The target was a DUF985 domain-containing protein, or possibly one domain of it. Its binding site combined strands, loops and short helical stretches, with aromatic and proline rings bordered by charged side chains.

Target sequence: MEVCVHQRASTLIEKLNLKPHPEGGHFAEVYRSSSTVQPYDDRSERSAVTTIYFLLLAGELSRWHQVCSDELWHHYEGSPLELQLIDPQTWERKCLLLGPEGSGGEAVRVVPGGCWQAARTTGEYTLVGCTVAPGFEYGDYKLFFEDSDEVEEIRRRFPELTGFL

The starting design was a helical minibinder of 81 residues: GPLTPEEVQEYIQEVFREYNREQARKVFLVFNYAFRIVRALKRGEEPDEEDVELLLRIFNSLNPEVREELRPYLERIFASV

All complexes were modelled, and every binding outcome was a prediction drawn from those models rather than a measurement. Each step altered the best design so far, the incumbent. Throughout, substituted residues belong to the binder and their contact partners to the target.

The first step combined E6P, A24S, N32Q and R57H. E6 lay near the like-charged E29, A24 grazed P22, N32 hydrogen-bonded to the backbones of Y138 and Y141, and R57 paired with D147. Under these substitutions, predicted affinity fell sharply, and no reliable pose emerged. The longer glutamine may have fitted poorly against the target backbone, or proline may have disturbed helix 1.

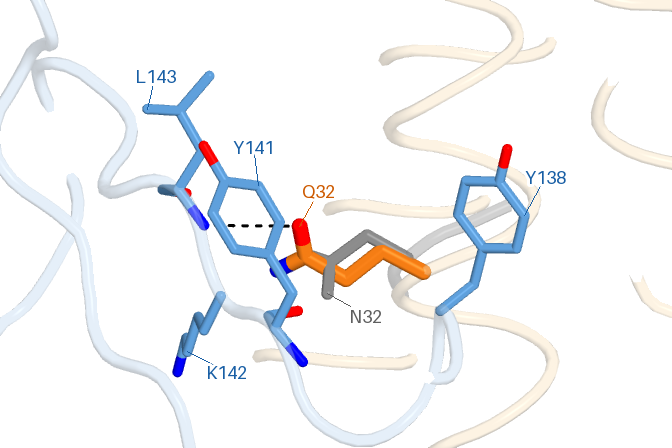
N32Q near target Y138 and Y141, with the old side chain gray, the new one orange and target residues blue. In every panel, a dashed line is a polar contact in that particular model; the text goes by what most predictions agree on, which may be fewer bonds.

Next came Q9F and F35I, where Q9 had rested on F27, and F35 on Y138 and G139. This binder was predicted to be comparable to the incumbent and was not retained. F9 added contact with K19 while I35 kept only G139, so gain and loss may have cancelled.

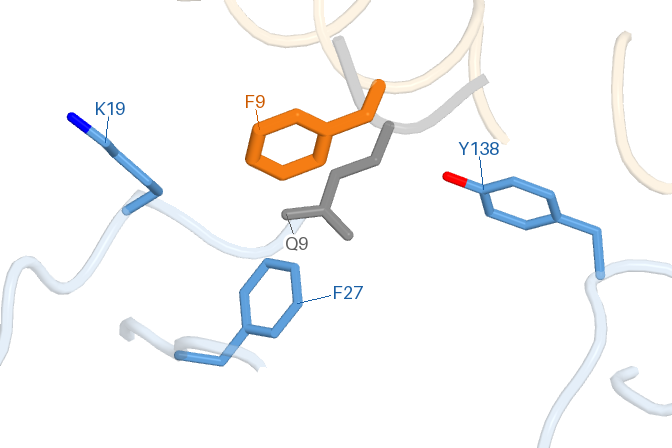
Q9F beside target K19, F27 and Y138.

The third step introduced Q9K, F16L, F28D and L54F. Q9 touched F27, F16 covered P20 to P22, F28 nestled among P22, Y138, Y141 and L143, and L54 met S148. Predicted affinity was greatly diminished, and the binder could not be placed with confidence. Putting a carboxylate into the largely nonpolar surroundings of F28 was a plausible cause.

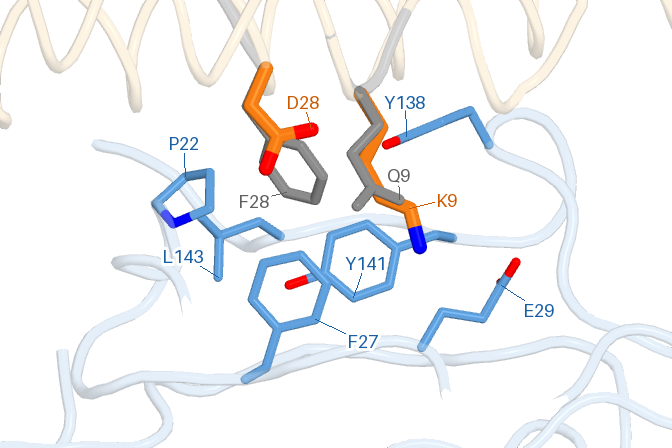
F28D and Q9K overlaid on the earlier pose, near target P22, F27, Y138 and Y141.

F35M and R36D altered neighbours in helix 2, with F35 lying on Y138 and G139, and R36 against the like-charged K142. Modelled binding was impaired. M35 kept both partners, but D36 made no lasting contact. Although aspartate offered a complementary charge, it was probably too short to replace the arginine's packing.

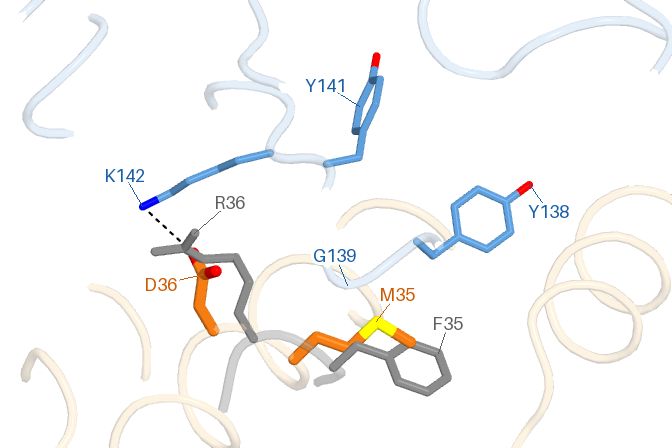
F35M and R36D beside target Y138, G139 and K142.

F28P and E50Q changed the central phenylalanine and a helix 3 glutamate that formed a salt bridge with K142. Computed affinity dropped steeply, with no dependable pose. Proline removed the aromatic ring and probably distorted helix 2, while glutamine gave up the charge pairing.

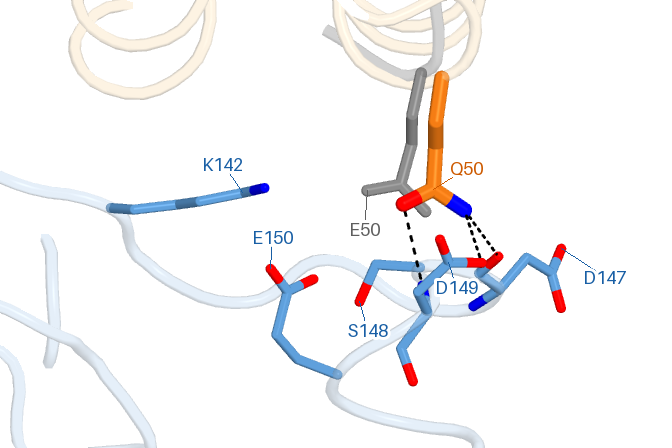
E50Q near target K142, D149 and E150.

The sixth step paired Q9D with R39E. Q9 rested on F27, while R39 paired with D140 but also pressed against the target's positively charged R43. This binder was predicted to be stronger and became the incumbent. D9 hydrogen-bonded to Y138, and E39 gained hydrogen bonds to S44 and a salt bridge with R46. An acid seemed well suited to this arginine-bearing loop, although either substitution could have supplied the gain.

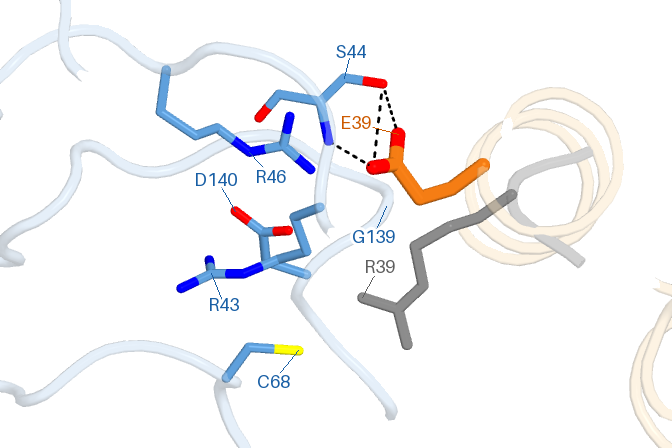
R39E among target R43, S44, R46 and D140.

F35I, R36L, E39Q and D51N followed. F35 touched Y138, R36 lay along G139 and K142, E39 held S44 and R46, and D51 skimmed K142. Predicted affinity was retained, and the incumbent stayed. I35 and L36 kept packing on Y138 and K142 respectively, but Q39 left the loop for G139. A new hydrogen bond from N51 to K142, and relief of the repulsion at position 36, may have compensated.

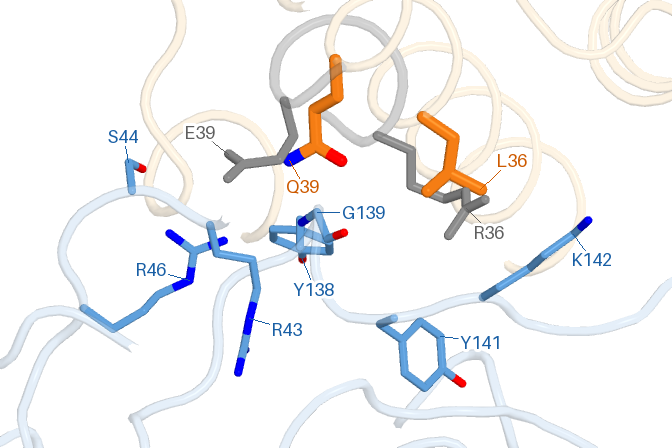
R36L and E39Q near target S44, R46, G139 and K142.

I12Y and R43H replaced an isoleucine that brushed P22 and Y138 and a binder arginine that leaned on D42. Modelled binding was preserved, and neither was adopted. H43 hydrogen-bonded to the D42 backbone. Y12 settled on P22 as the binder's F16 lost H21 and P22, suggesting that one ring had merely displaced another.

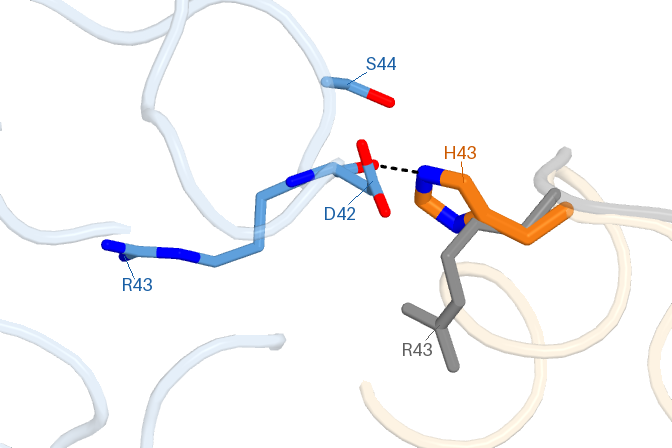
Binder R43H beside target D42, R43 and S44.

The ninth step made P5V and N32S. P5 touched the target's R32, and the binder's N32 bonded to the backbones of Y138 and Y141. Predicted affinity rose, and both were carried forward. V5 spread across R32, E137 and Y138, while S32 kept the Y141 backbone bond. Broader packing by helix 1, a more compact polar residue at position 32, or both could explain the gain.

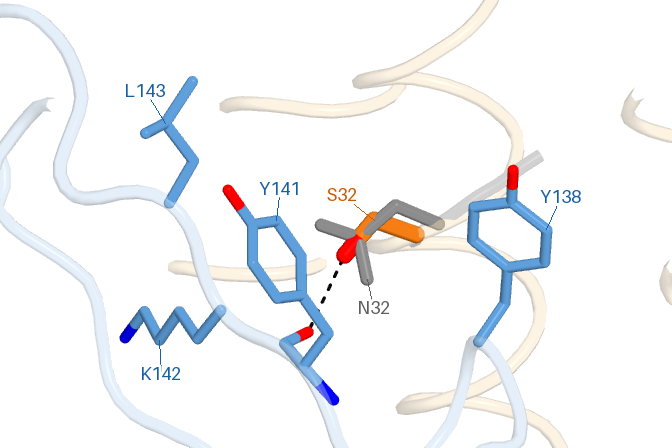
N32S beside target Y138 and Y141.

L29K and E39Y replaced a leucine lying on L143 and F145 and the glutamate holding S44 and R46. The resulting binder was predicted to be weaker than the incumbent. K29 kept both partners, though it brought charge to a hydrophobic patch. Y39 lay against R43, R46 and G139, packing that perhaps could not repay the lost polar bonds.

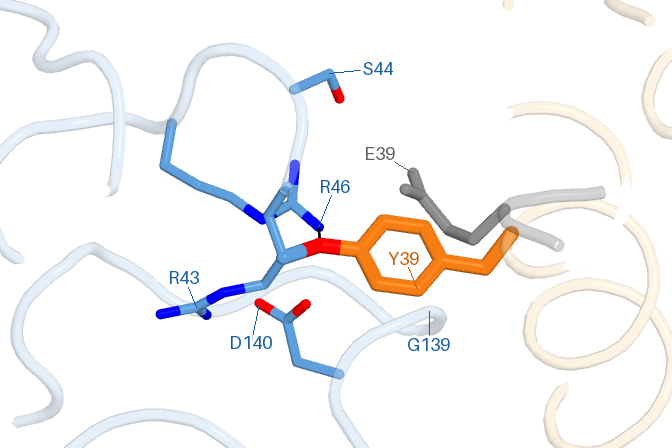
E39Y near target R43, S44 and R46.

Q13E, L29Y, E39W and E50K came next. Q13 touched K19 and bonded to the P20 backbone, L29 covered L143 and F145, and E39 and E50 paired with R46 and K142 respectively. Computed affinity was much diminished. Y29 kept its partners, W39 packed on D42 and R43, and E13 and K50 formed salt bridges with K19 and D149. These new pairings apparently could not replace the links to P20, R46 and K142.

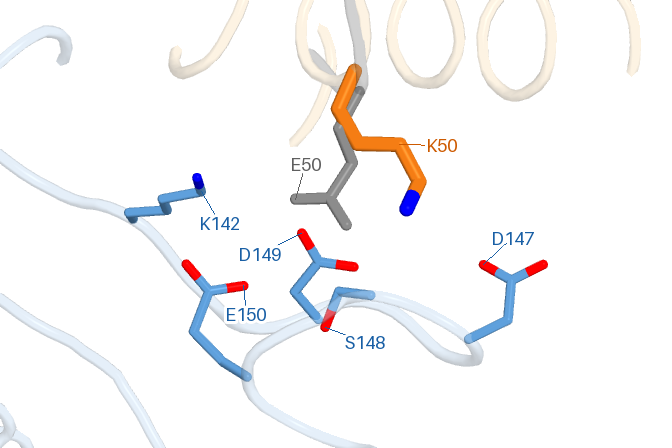
E50K among target K142, D149 and E150.

The twelfth step combined Q13F, F35G, L56K and I58T. Q13 contacted K19 and P20, F35 touched Y138, L56 had no stable partner, and I58 met F145. Modelled binding was improved, and all four entered the incumbent. F13 lay on K19 and P20, G35 hardly reached G139, and neither K56 nor T58 engaged the target. Elsewhere, the binder's I12 gained Y138 and its R25 formed a salt bridge with E23. Aromatic packing or a small reseating of the helices may have helped, but no substitution was isolated.

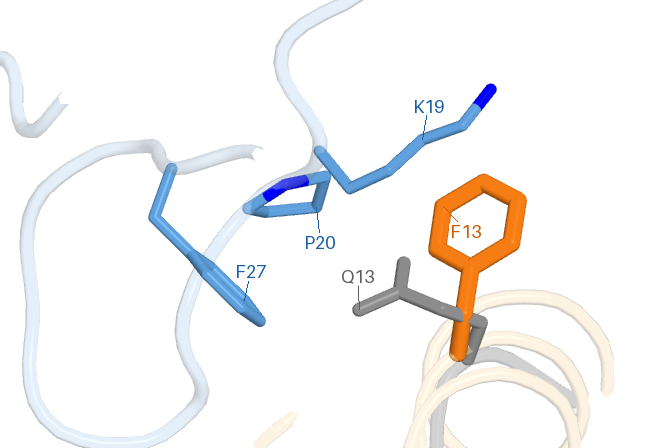
Q13F beside target K19, P20 and F27.

F13Y and Y73L altered the ring on K19 and P20 and a helix 4 residue without a steady partner. Predicted affinity held level, leaving the incumbent in place. Y13 made the same contacts and L73 made none, suggesting that the added hydroxyl mattered little.

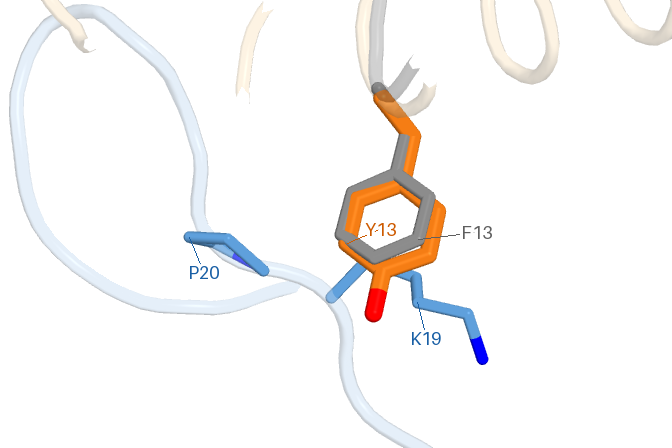
F13Y beside target K19 and P20.

R21Y and F28H replaced an arginine bonded to the H21 and P22 backbones and the ring enclosed by H21 to E23, Y138 and Y141. This binder was computed to be comparable and was not kept. Y21 still bonded to P22, and H28 retained P22, Y138 and Y141. A flat ring, even a more polar one, apparently sufficed at position 28.

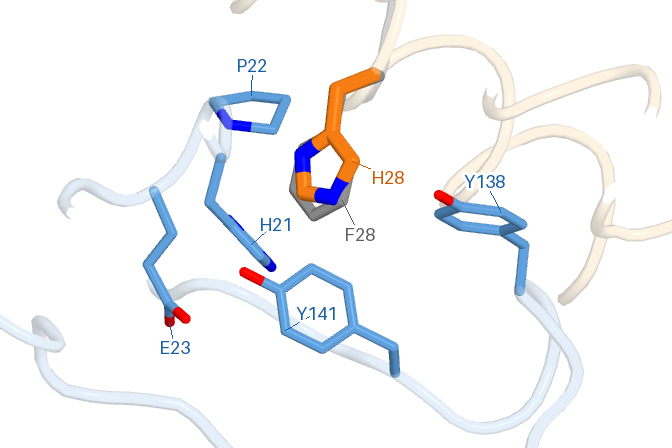
F28H among target P22, Y138 and Y141.

The fifteenth step made D9W and R25H. D9 touched F27 and hydrogen-bonded to Y138, while R25 paired with E23. Predicted affinity was diminished. W9 still bonded to Y138 and reached P22, but the binder's I12 lost both. H25 packed on P22, E23 and L143 without a salt bridge. Crowding by tryptophan or the missing charge pair may have outweighed the added contacts.

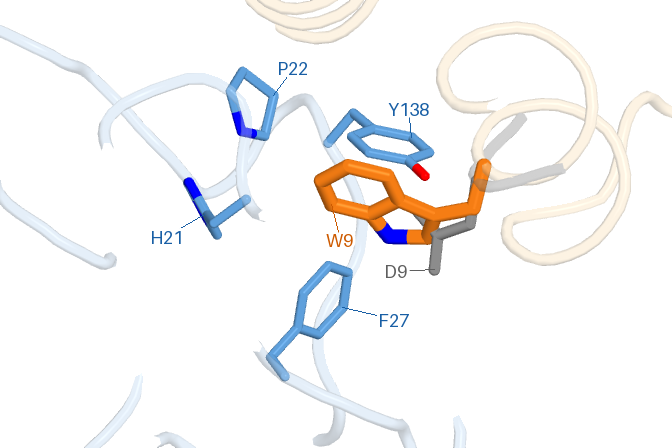
D9W near target P22, F27 and Y138.

F13G, A24M, F28A and E39Y were then combined. F13 covered K19 and P20, A24 grazed P22, F28 filled the central hollow, and E39 held S44 and R46. Modelled binding was severely impaired. The binder adopted a different pose, with G13 unengaged, M24 on A133 and P134, A28 on L72, and Y39 near Y53, Y76 and E77. Removing two rings probably left too little to secure the original site.

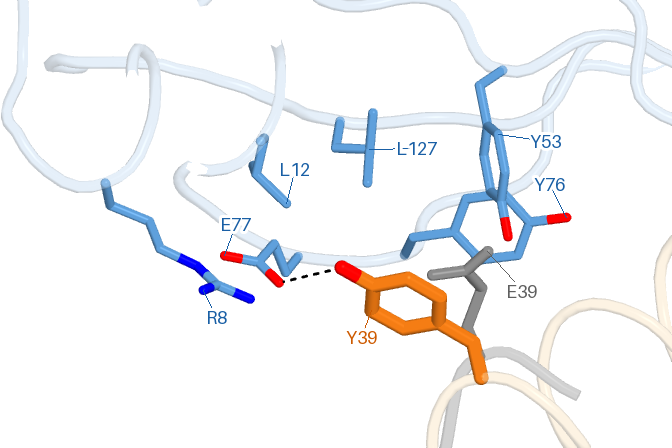
E39Y near target Y53, Y76, E77 and L127, with the earlier binder overlaid on the variant's pose.

Another step introduced A24R, L29F, E39Q and L54P. A24 skimmed P22, L29 touched L143, E39 held S44 and R46, and L54 rested on F145. Predicted affinity fell markedly. R24 remained peripheral, F29 added F145, P54 kept it, and Q39 retained S44 but lost R46. These contacts did not explain so large a decline, particularly as E39Q had been tolerated in another combination. Proline may have destabilised helix 3.

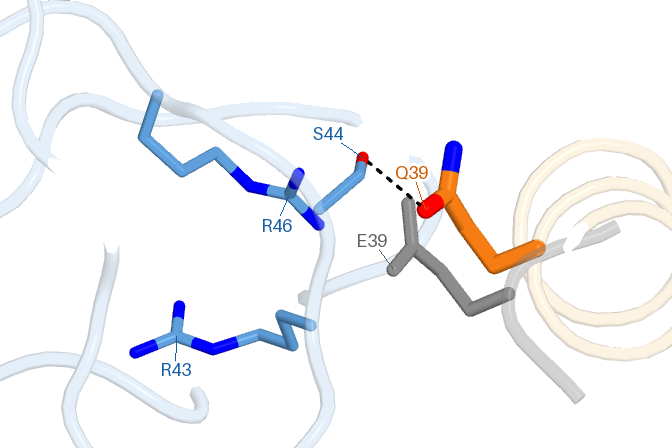
E39Q beside target R43, S44 and R46.

The best design overall came from the twelfth step and carried P5V, Q9D, Q13F, N32S, F35G, R39E, L56K and I58T. Its interface was modelled with confidence, and it was predicted to bind far better than the starting design.

Final sequence: GPLTVEEVDEYIFEVFREYNREQARKVFLVFSYAGRIVEALKRGEEPDEEDVELLKRTFNSLNPEVREELRPYLERIFASV

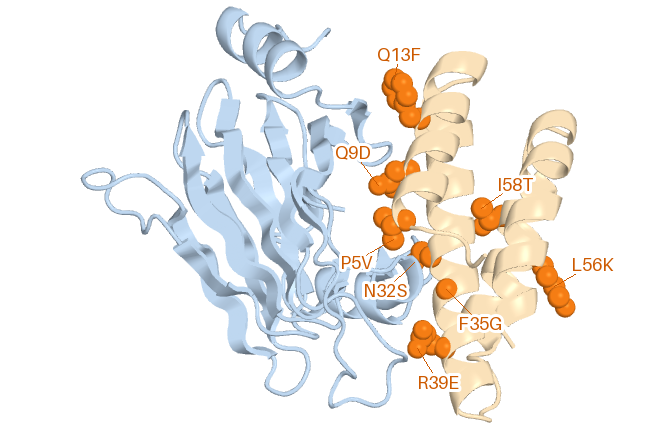
The final complex, with the target pale blue, the binder pale orange and side chains differing from the start as orange spheres.

Taken together, and with no substitution tested alone, the predictions favoured a ring at binder position 28, set among the target's P22, Y138 and Y141. Around it, they favoured aromatic residues at 13 and 16 over the target's K19 to P22, aliphatic residues at 5, 12 and 29, and a small hydrogen-bonding residue at 32 against the Y141 backbone. Position 36 seemed to need enough length to reach K142, whereas 35 needed no bulk. The preferred polar pairings were binder D9 with target Y138, R25 with E23, E39 with S44 and R46, and E50 with K142. The predictions argued against removing the ring at 28, placing large aromatics at 39, neutralising or reversing the charge at 50, and introducing proline within the contacting helices.